Substitutions in a minibinder against a Staphylococcus flavodoxin family protein

A loop phenylalanine, close to a pair of helical arginines, marks the binding site on this flavodoxin family protein from Staphylococcus. The binder is a helical miniprotein of 91 residues. All structures and binding effects here are computed rather than measured, and they may be mistaken.

Target sequence: MKKGILINASKDDNGTTSSLGQALFSQLNYTEISLKNYHIAQIGQQDNTDELEEVMKQLVDADIIAFGTPIYWSDMTGYLKTFIDRLNELMGLNLESDENPLYEKVSYLIVQGTAPEDAIPGIENVIKHISRRFFMSYCGTITNHQTASNENNKLRDKFYS

Starting binder: MPSYDELSEEELEEVFKPLMEKMNEAVDSGDEEKMMEVLKEAAPDDNIEALFQFVDYYSDNAGLDLDKQQYFNKVLRQKVRQLREKQEKEQ

Computed backbone of the complex, before any changes:
Amino acid sequence: MKKGILINASKDDNGTTSSLGQALFSQLNYTEISLKNYHIAQIGQQDNTDELEEVMKQLVDADIIAFGTPIYWSDMTGYLKTFIDRLNELMGLNLESDENPLYEKVSYLIVQGTAPEDAIPGIENVIKHISRRFFMSYCGTITNHQTASNENNKLRDKFYS
Amino acid sequence: MPSYDELSEEELEEVFKPLMEKMNEAVDSGDEEKMMEVLKEAAPDDNIEALFQFVDYYSDNAGLDLDKQQYFNKVLRQKVRQLREKQEKEQ
Repeated sequence: MKKGILINASKDDNGTTSSLGQALFSQLNYTEISLKNYHIAQIGQQDNTDELEEVMKQLVDADIIAFGTPIYWSDMTGYLKTFIDRLNELMGLNLESDENPLYEKVSYLIVQGTAPEDAIPGIENVIKHISRRFFMSYCGTITNHQTASNENNKLRDKFYS
Repeated sequence: MPSYDELSEEELEEVFKPLMEKMNEAVDSGDEEKMMEVLKEAAPDDNIEALFQFVDYYSDNAGLDLDKQQYFNKVLRQKVRQLREKQEKEQ
């Protein structure tokens, strides 16, 4: 059975980012992680209280990852950017092998908000780039419930009978 | 060693667009050998960084659906593995 995960990088557990994830994964098995609840240090500032591994264990267990963020200053939140930066620790692995914990996963971007409109392509480029390098399949960007519902239909058709 | 880093955006398009067209044909027909040939052509001197410059272009411009993306990624993974193994032997 395929499993989804929403990586919610907003400060609001019950906000629009969460609502769009709920729509994307409607009637599907999924969990939600709020990055604000995890201590994930910037590169070079890690210590023994760091919780990146705890988040990664949940990602490894999922087949479909949705990265959800509001737009702050034309970009993703610091929560999400810090998490993505920490994936640099995996670049020493043979990403083409099963050492890659993210191999074959499907990825989505959920963006809360539309202003400035040109912020979305910049955020998309980051998510597309990490998807390609980790051999994930980027399936699209979700900015509203209609798009989330359309992608939910595709996921149900493709991965759930 | 040729790389794509010194090319203008227009020059990159002239190199990558024909490769993308060949790759699209190979993906659509399920021809893995042809896909591998295109990836080899996209990686001059077996340069993995150059290969991923083409992969970035292809991913942004080809419009692949999920099934074709997954198929392309399968073959890409095989090609990267070959290149890494070759580099290990030459060390």

The binder's third helix faces target Arg132 and Arg133, while its fourth runs past Phe135, between Lys158 and Glu96. Each mutant is compared with the parent sequence, meaning the best design so far.

Asp56Tyr replaces a third-helix aspartate that forms salt bridges with target Arg132 and Arg133. This substitution is expected to weaken the complex. The mutant has no reliable bound position, probably because a bulky, neutral ring cannot stand in for a compact carboxylate.

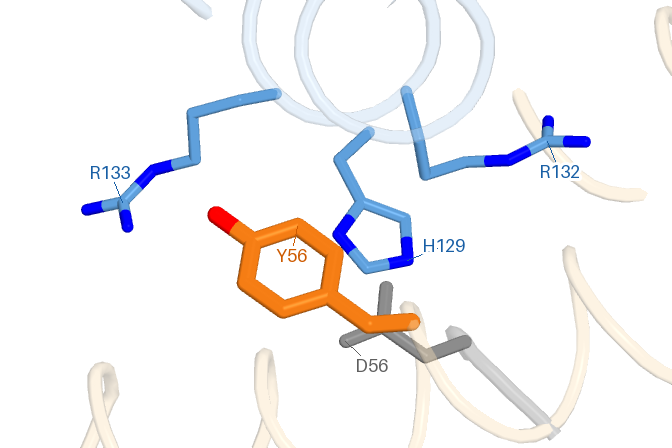
Asp56Tyr with target His129, Arg132 and Arg133; close-ups show the old side chain in gray, the new in orange and target residues in blue. These views use one predicted model apiece and draw its polar contacts as dashes; only those that persist from model to model count as bonds in the text.

Lys74Arg changes a fourth-helix lysine that has no lasting contact with the target. If the binder takes it on, engagement will likely be enhanced. Arg74 lies against target Glu104 and forms a salt bridge, perhaps helped by its broad guanidinium group. Elsewhere, binder Phe52 gains contact with Phe135 and Arg77 with Ser97, while Gln69 loses its hydrogen bond to the Tyr138 backbone. Arg74 enters the parent sequence.

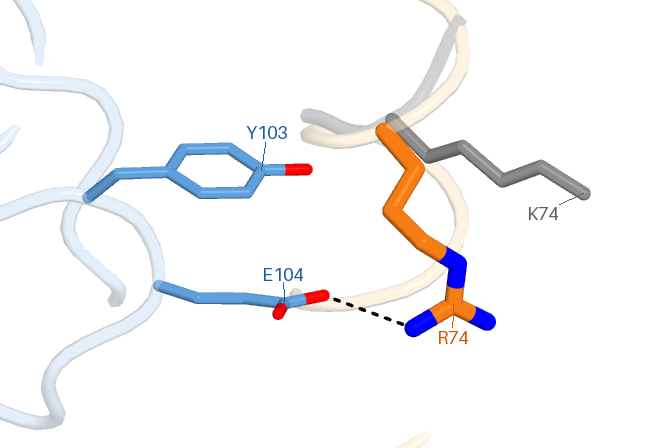
Lys74Arg with target Tyr103 and Glu104.

Asp67Met removes the fourth-helix carboxylate that pairs with target Lys158. The binding prediction is a large loss. No dependable arrangement of the complex emerges, suggesting that this charge pair helps locate the helix.

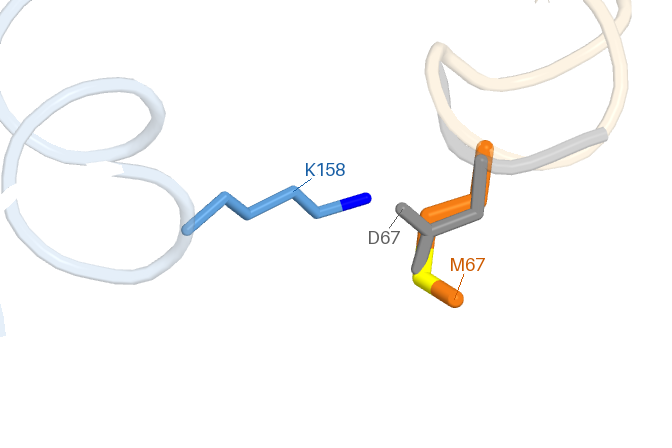
Asp67Met with target Lys158.

Gln69Met alters a fourth-helix glutamine that only grazes target Ser137 and Tyr138. On this prediction, binding would be about the same. Methionine rests against Ser137, apparently a fair exchange for the amide, and the parent keeps glutamine.

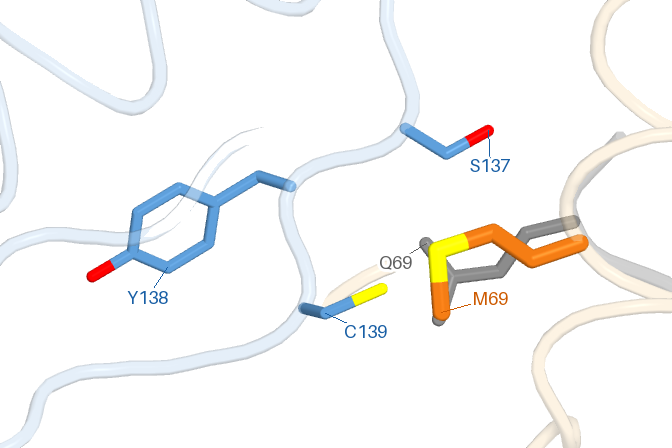
Gln69Met with target Ser137, Tyr138 and Cys139.

Gln69Glu puts a negative charge on that same lightly touching side chain. With it, the binder is predicted to bind far less tightly. The model cannot place the mutant with confidence. Since methionine is tolerated, the likely problem is a carboxylate held near the target backbone without a positive partner.

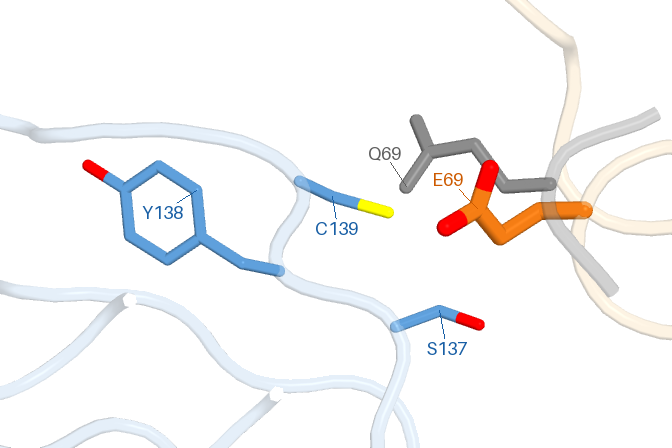
Gln69Glu with target Ser137, Tyr138 and Cys139.

Leu76Trp enlarges the fourth-helix leucine that sits against target Phe135. Following this substitution, computed binding is greatly reduced. Tryptophan touches both Phe135 and Arg132, but the binder shifts. Although binder Gln70 and Arg77 find new backbone hydrogen bonds, Asp60 parts from Lys128, and Leu66 from Val106 and Lys158. The ring seems too large to fit without displacing its surroundings.

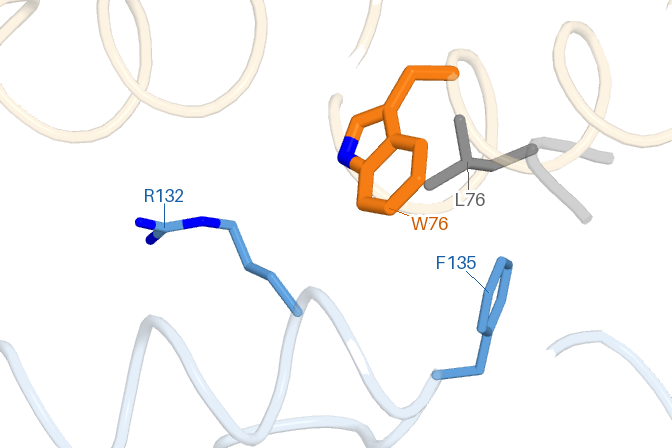
Leu76Trp with target Arg132 and Phe135.

Asp60Glu lengthens a third-helix acid that bridges target Lys128 and Arg132. The complex is expected to weaken. Glutamate retains only the Lys128 salt bridge, and binder Phe52 loses touch with Phe135. The shorter aspartate seems better placed to serve both positive partners.

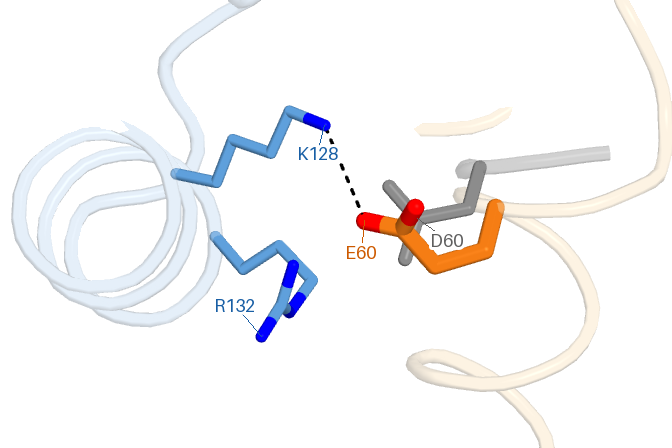
Asp60Glu with target Lys128 and Arg132.

Asp56Glu makes the same extension a helical turn earlier, where aspartate pairs with target Arg132. Engagement will likely be impaired. Glutamate keeps that salt bridge and also leans on the arginine, so the contacts do not explain the loss. Taken with the tyrosine mutant, this suggests that size matters here along with charge.

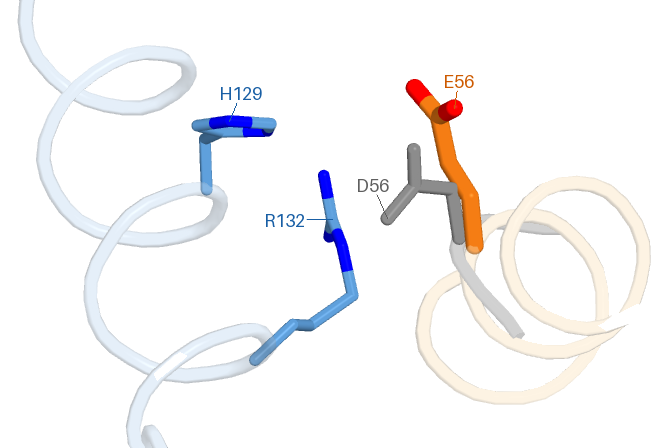
Asp56Glu with target His129 and Arg132.

Ser59Phe swaps a small third-helix residue touching target Arg132 for an aromatic one. The predicted effect on binding is a gain. Phenylalanine meets the same arginine, plausibly covering more of it and offering a ring face to its positive charge. Binder Asn73 also settles against Phe135 while giving up its hydrogen bond to Ser137. Phe59 joins Arg74 in the parent sequence.

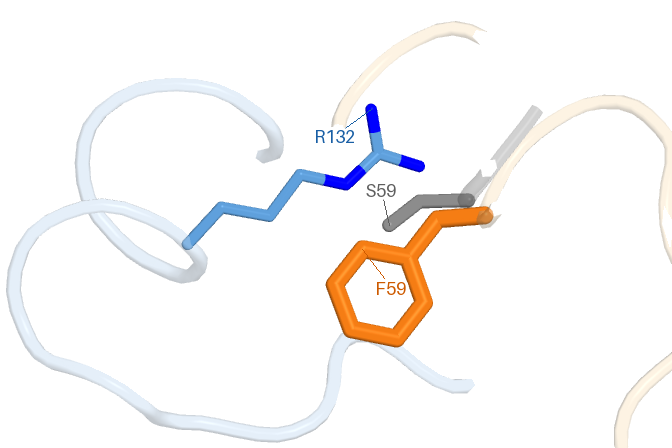
Ser59Phe with target Arg132.

Asn73Trp replaces that fourth-helix asparagine, which touches target Phe135 and hydrogen bonds to the Met136 backbone. On this prediction, binding would be little different. Tryptophan contacts Arg132, Phe135 and Met136, while binder Phe52 reaches Arg132 and Asp56 reaches His129. However, the backbone hydrogen bond disappears, along with the Asp56–Arg133 and Asp67–Lys158 salt bridges and Leu66's contact with Val106. Gains and losses appear to cancel, and asparagine stays.

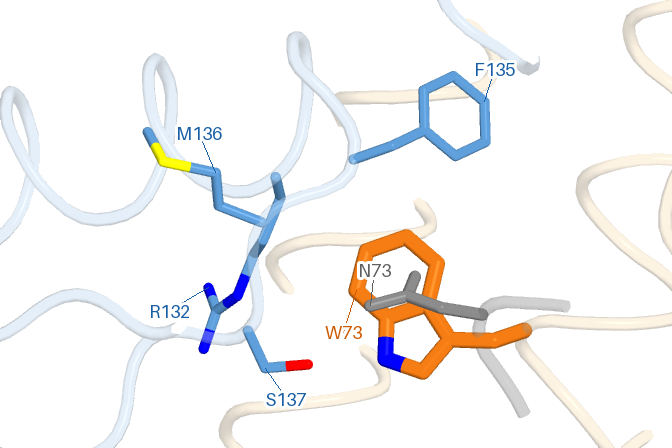
Asn73Trp with target Arg132, Phe135, Met136 and Ser137.

Leu76Glu introduces a charge where leucine meets target Phe135. The modelled binder appears to bind much less tightly. Its position on the target becomes uncertain, presumably because burying a carboxylate against a nonpolar ring is costly. Together with the tryptophan mutant, this points to a need for a medium-sized hydrophobic residue.

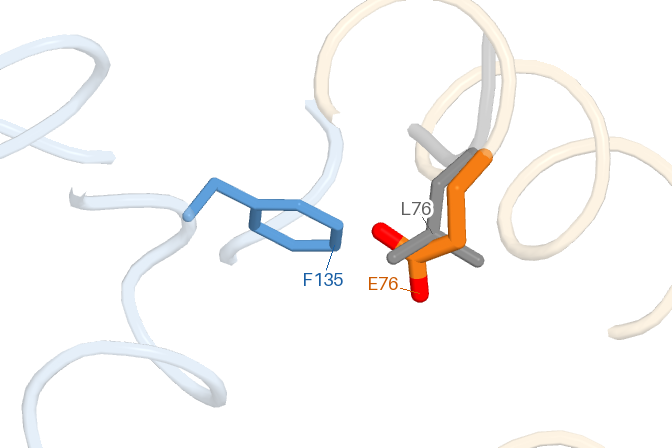
Leu76Glu with target Phe135, the mutant overlaid on the parent's bound position.

Asp67Trp puts a large aromatic in place of the acid paired with target Lys158. Predicted binding is reduced. Tryptophan finds no stable contact with the target, so, as with methionine, nothing seems to compensate for the missing salt bridge.

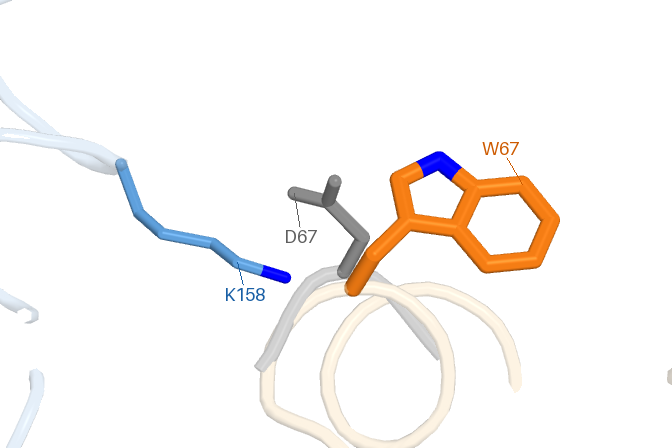
Asp67Trp with target Lys158.

Gln70Gly strips away a fourth-helix side chain that brushes target Glu104, Val106, Ser137 and Lys158. This is expected to weaken the complex greatly. Glycine only skims Ser137, and binder Asp56 loses its salt bridge to Arg133. Glycine's flexibility may unsettle the helix, or those light contacts may matter collectively.

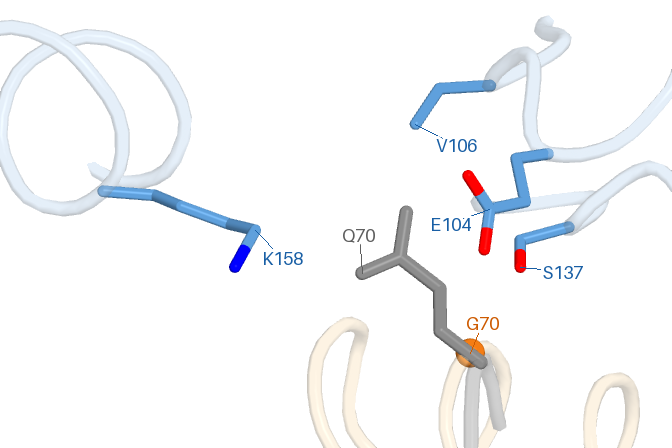
Gln70Gly with target Glu104, Val106, Ser137 and Lys158.

Phe52Trp enlarges a third-helix ring that lies against target Arg133 and Phe135. If the binder takes it on, engagement will likely be enhanced. Tryptophan keeps those contacts and extends to Arg132. Its broad, electron-rich indole probably suits a surface made of arginines and an aromatic ring. Trp52 is added to the parent sequence.

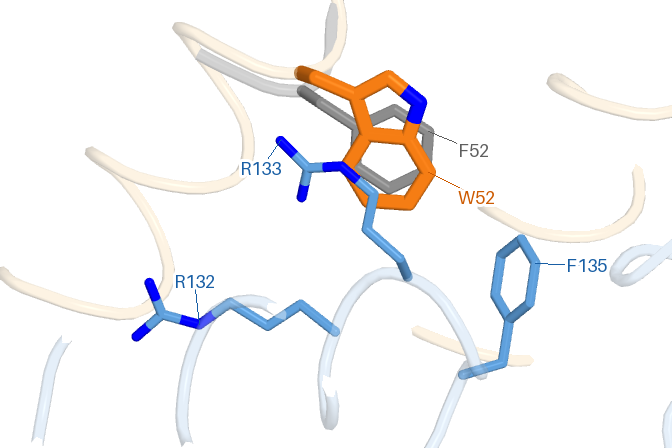
Phe52Trp with target Arg132, Arg133 and Phe135.

Trp52Glu exchanges that indole, which spans target Arg132, Arg133 and Phe135, for an acid. The binding prediction is a large loss. Glutamate forms a salt bridge with Arg133 but no longer touches the other two. Aromatic coverage seems to be worth more here than an added charge pair.

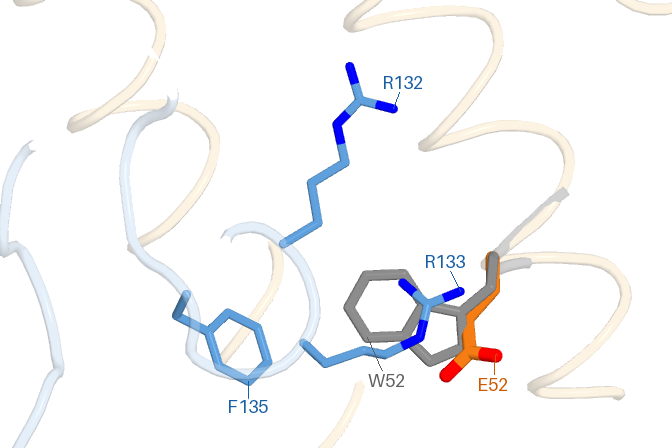
Trp52Glu with target Arg132, Arg133 and Phe135.

Lys86Ile changes a lysine late in the fourth helix that makes no persistent target contact. On this prediction, binding would be essentially unchanged. Isoleucine also stays clear of the target, which probably explains the indifference, and lysine is retained.

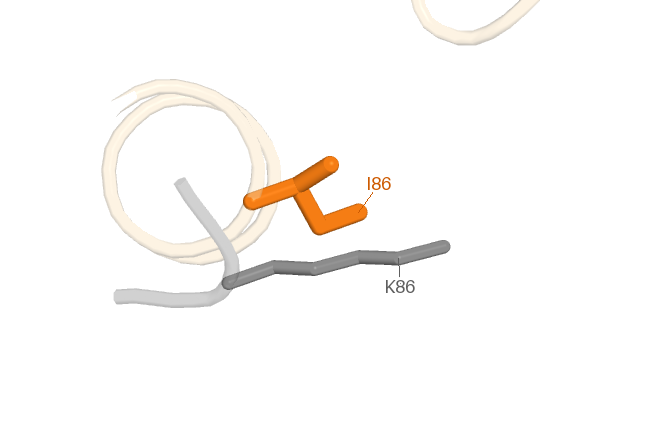
Lys86Ile, with no target residue near enough to be drawn.

The best design combines Phe52Trp, Ser59Phe and Lys74Arg. It is predicted to bind far better than the starting binder, with a confidently modelled interface.

Final binder: MPSYDELSEEELEEVFKPLMEKMNEAVDSGDEEKMMEVLKEAAPDDNIEALWQFVDYYFDNAGLDLDKQQYFNRVLRQKVRQLREKQEKEQ

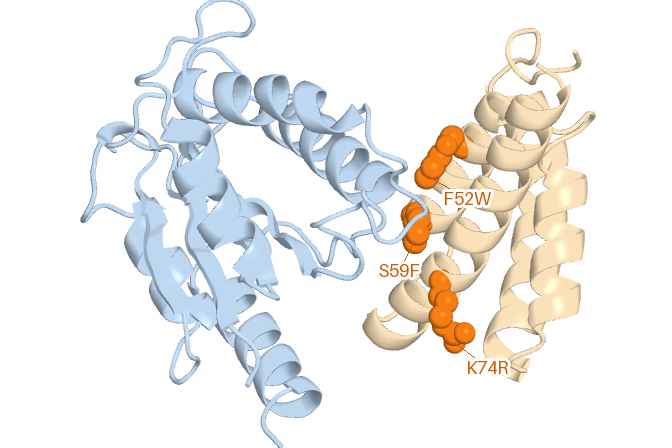
The final complex, with the target in pale blue, the binder in pale orange and the side chains that differ from the start as orange spheres.

Against target Arg132, Arg133 and Lys128, the predictions favor a mixture of aromatic rings and short acids: tryptophan at binder position 52, phenylalanine at 59, and aspartate at 56 and 60. Along the fourth helix, they favor leucine at 76 against target Phe135, aspartate at 67 opposite Lys158, a neutral side chain at 69 and glutamine over glycine at 70. Arginine is preferred to lysine at 74, although its salt bridge with Glu104 is not among the final model's steady contacts.

Other binder residues carry part of the modelled interface but are never varied. Leu66 lies against target Val106, Cys139 and Lys158, Val80 against Phe135 and Glu96, and Arg77, Arg81 and Arg84 engage the acidic loop around Glu96.

The predictions argue against glutamate at 52, 69 or 76, longer acids at 56 or 60, neutral replacements for Asp56 or Asp67, and tryptophan at 76. Added bulk is favored where it covers the target's arginines and leaves the surrounding contacts largely in place.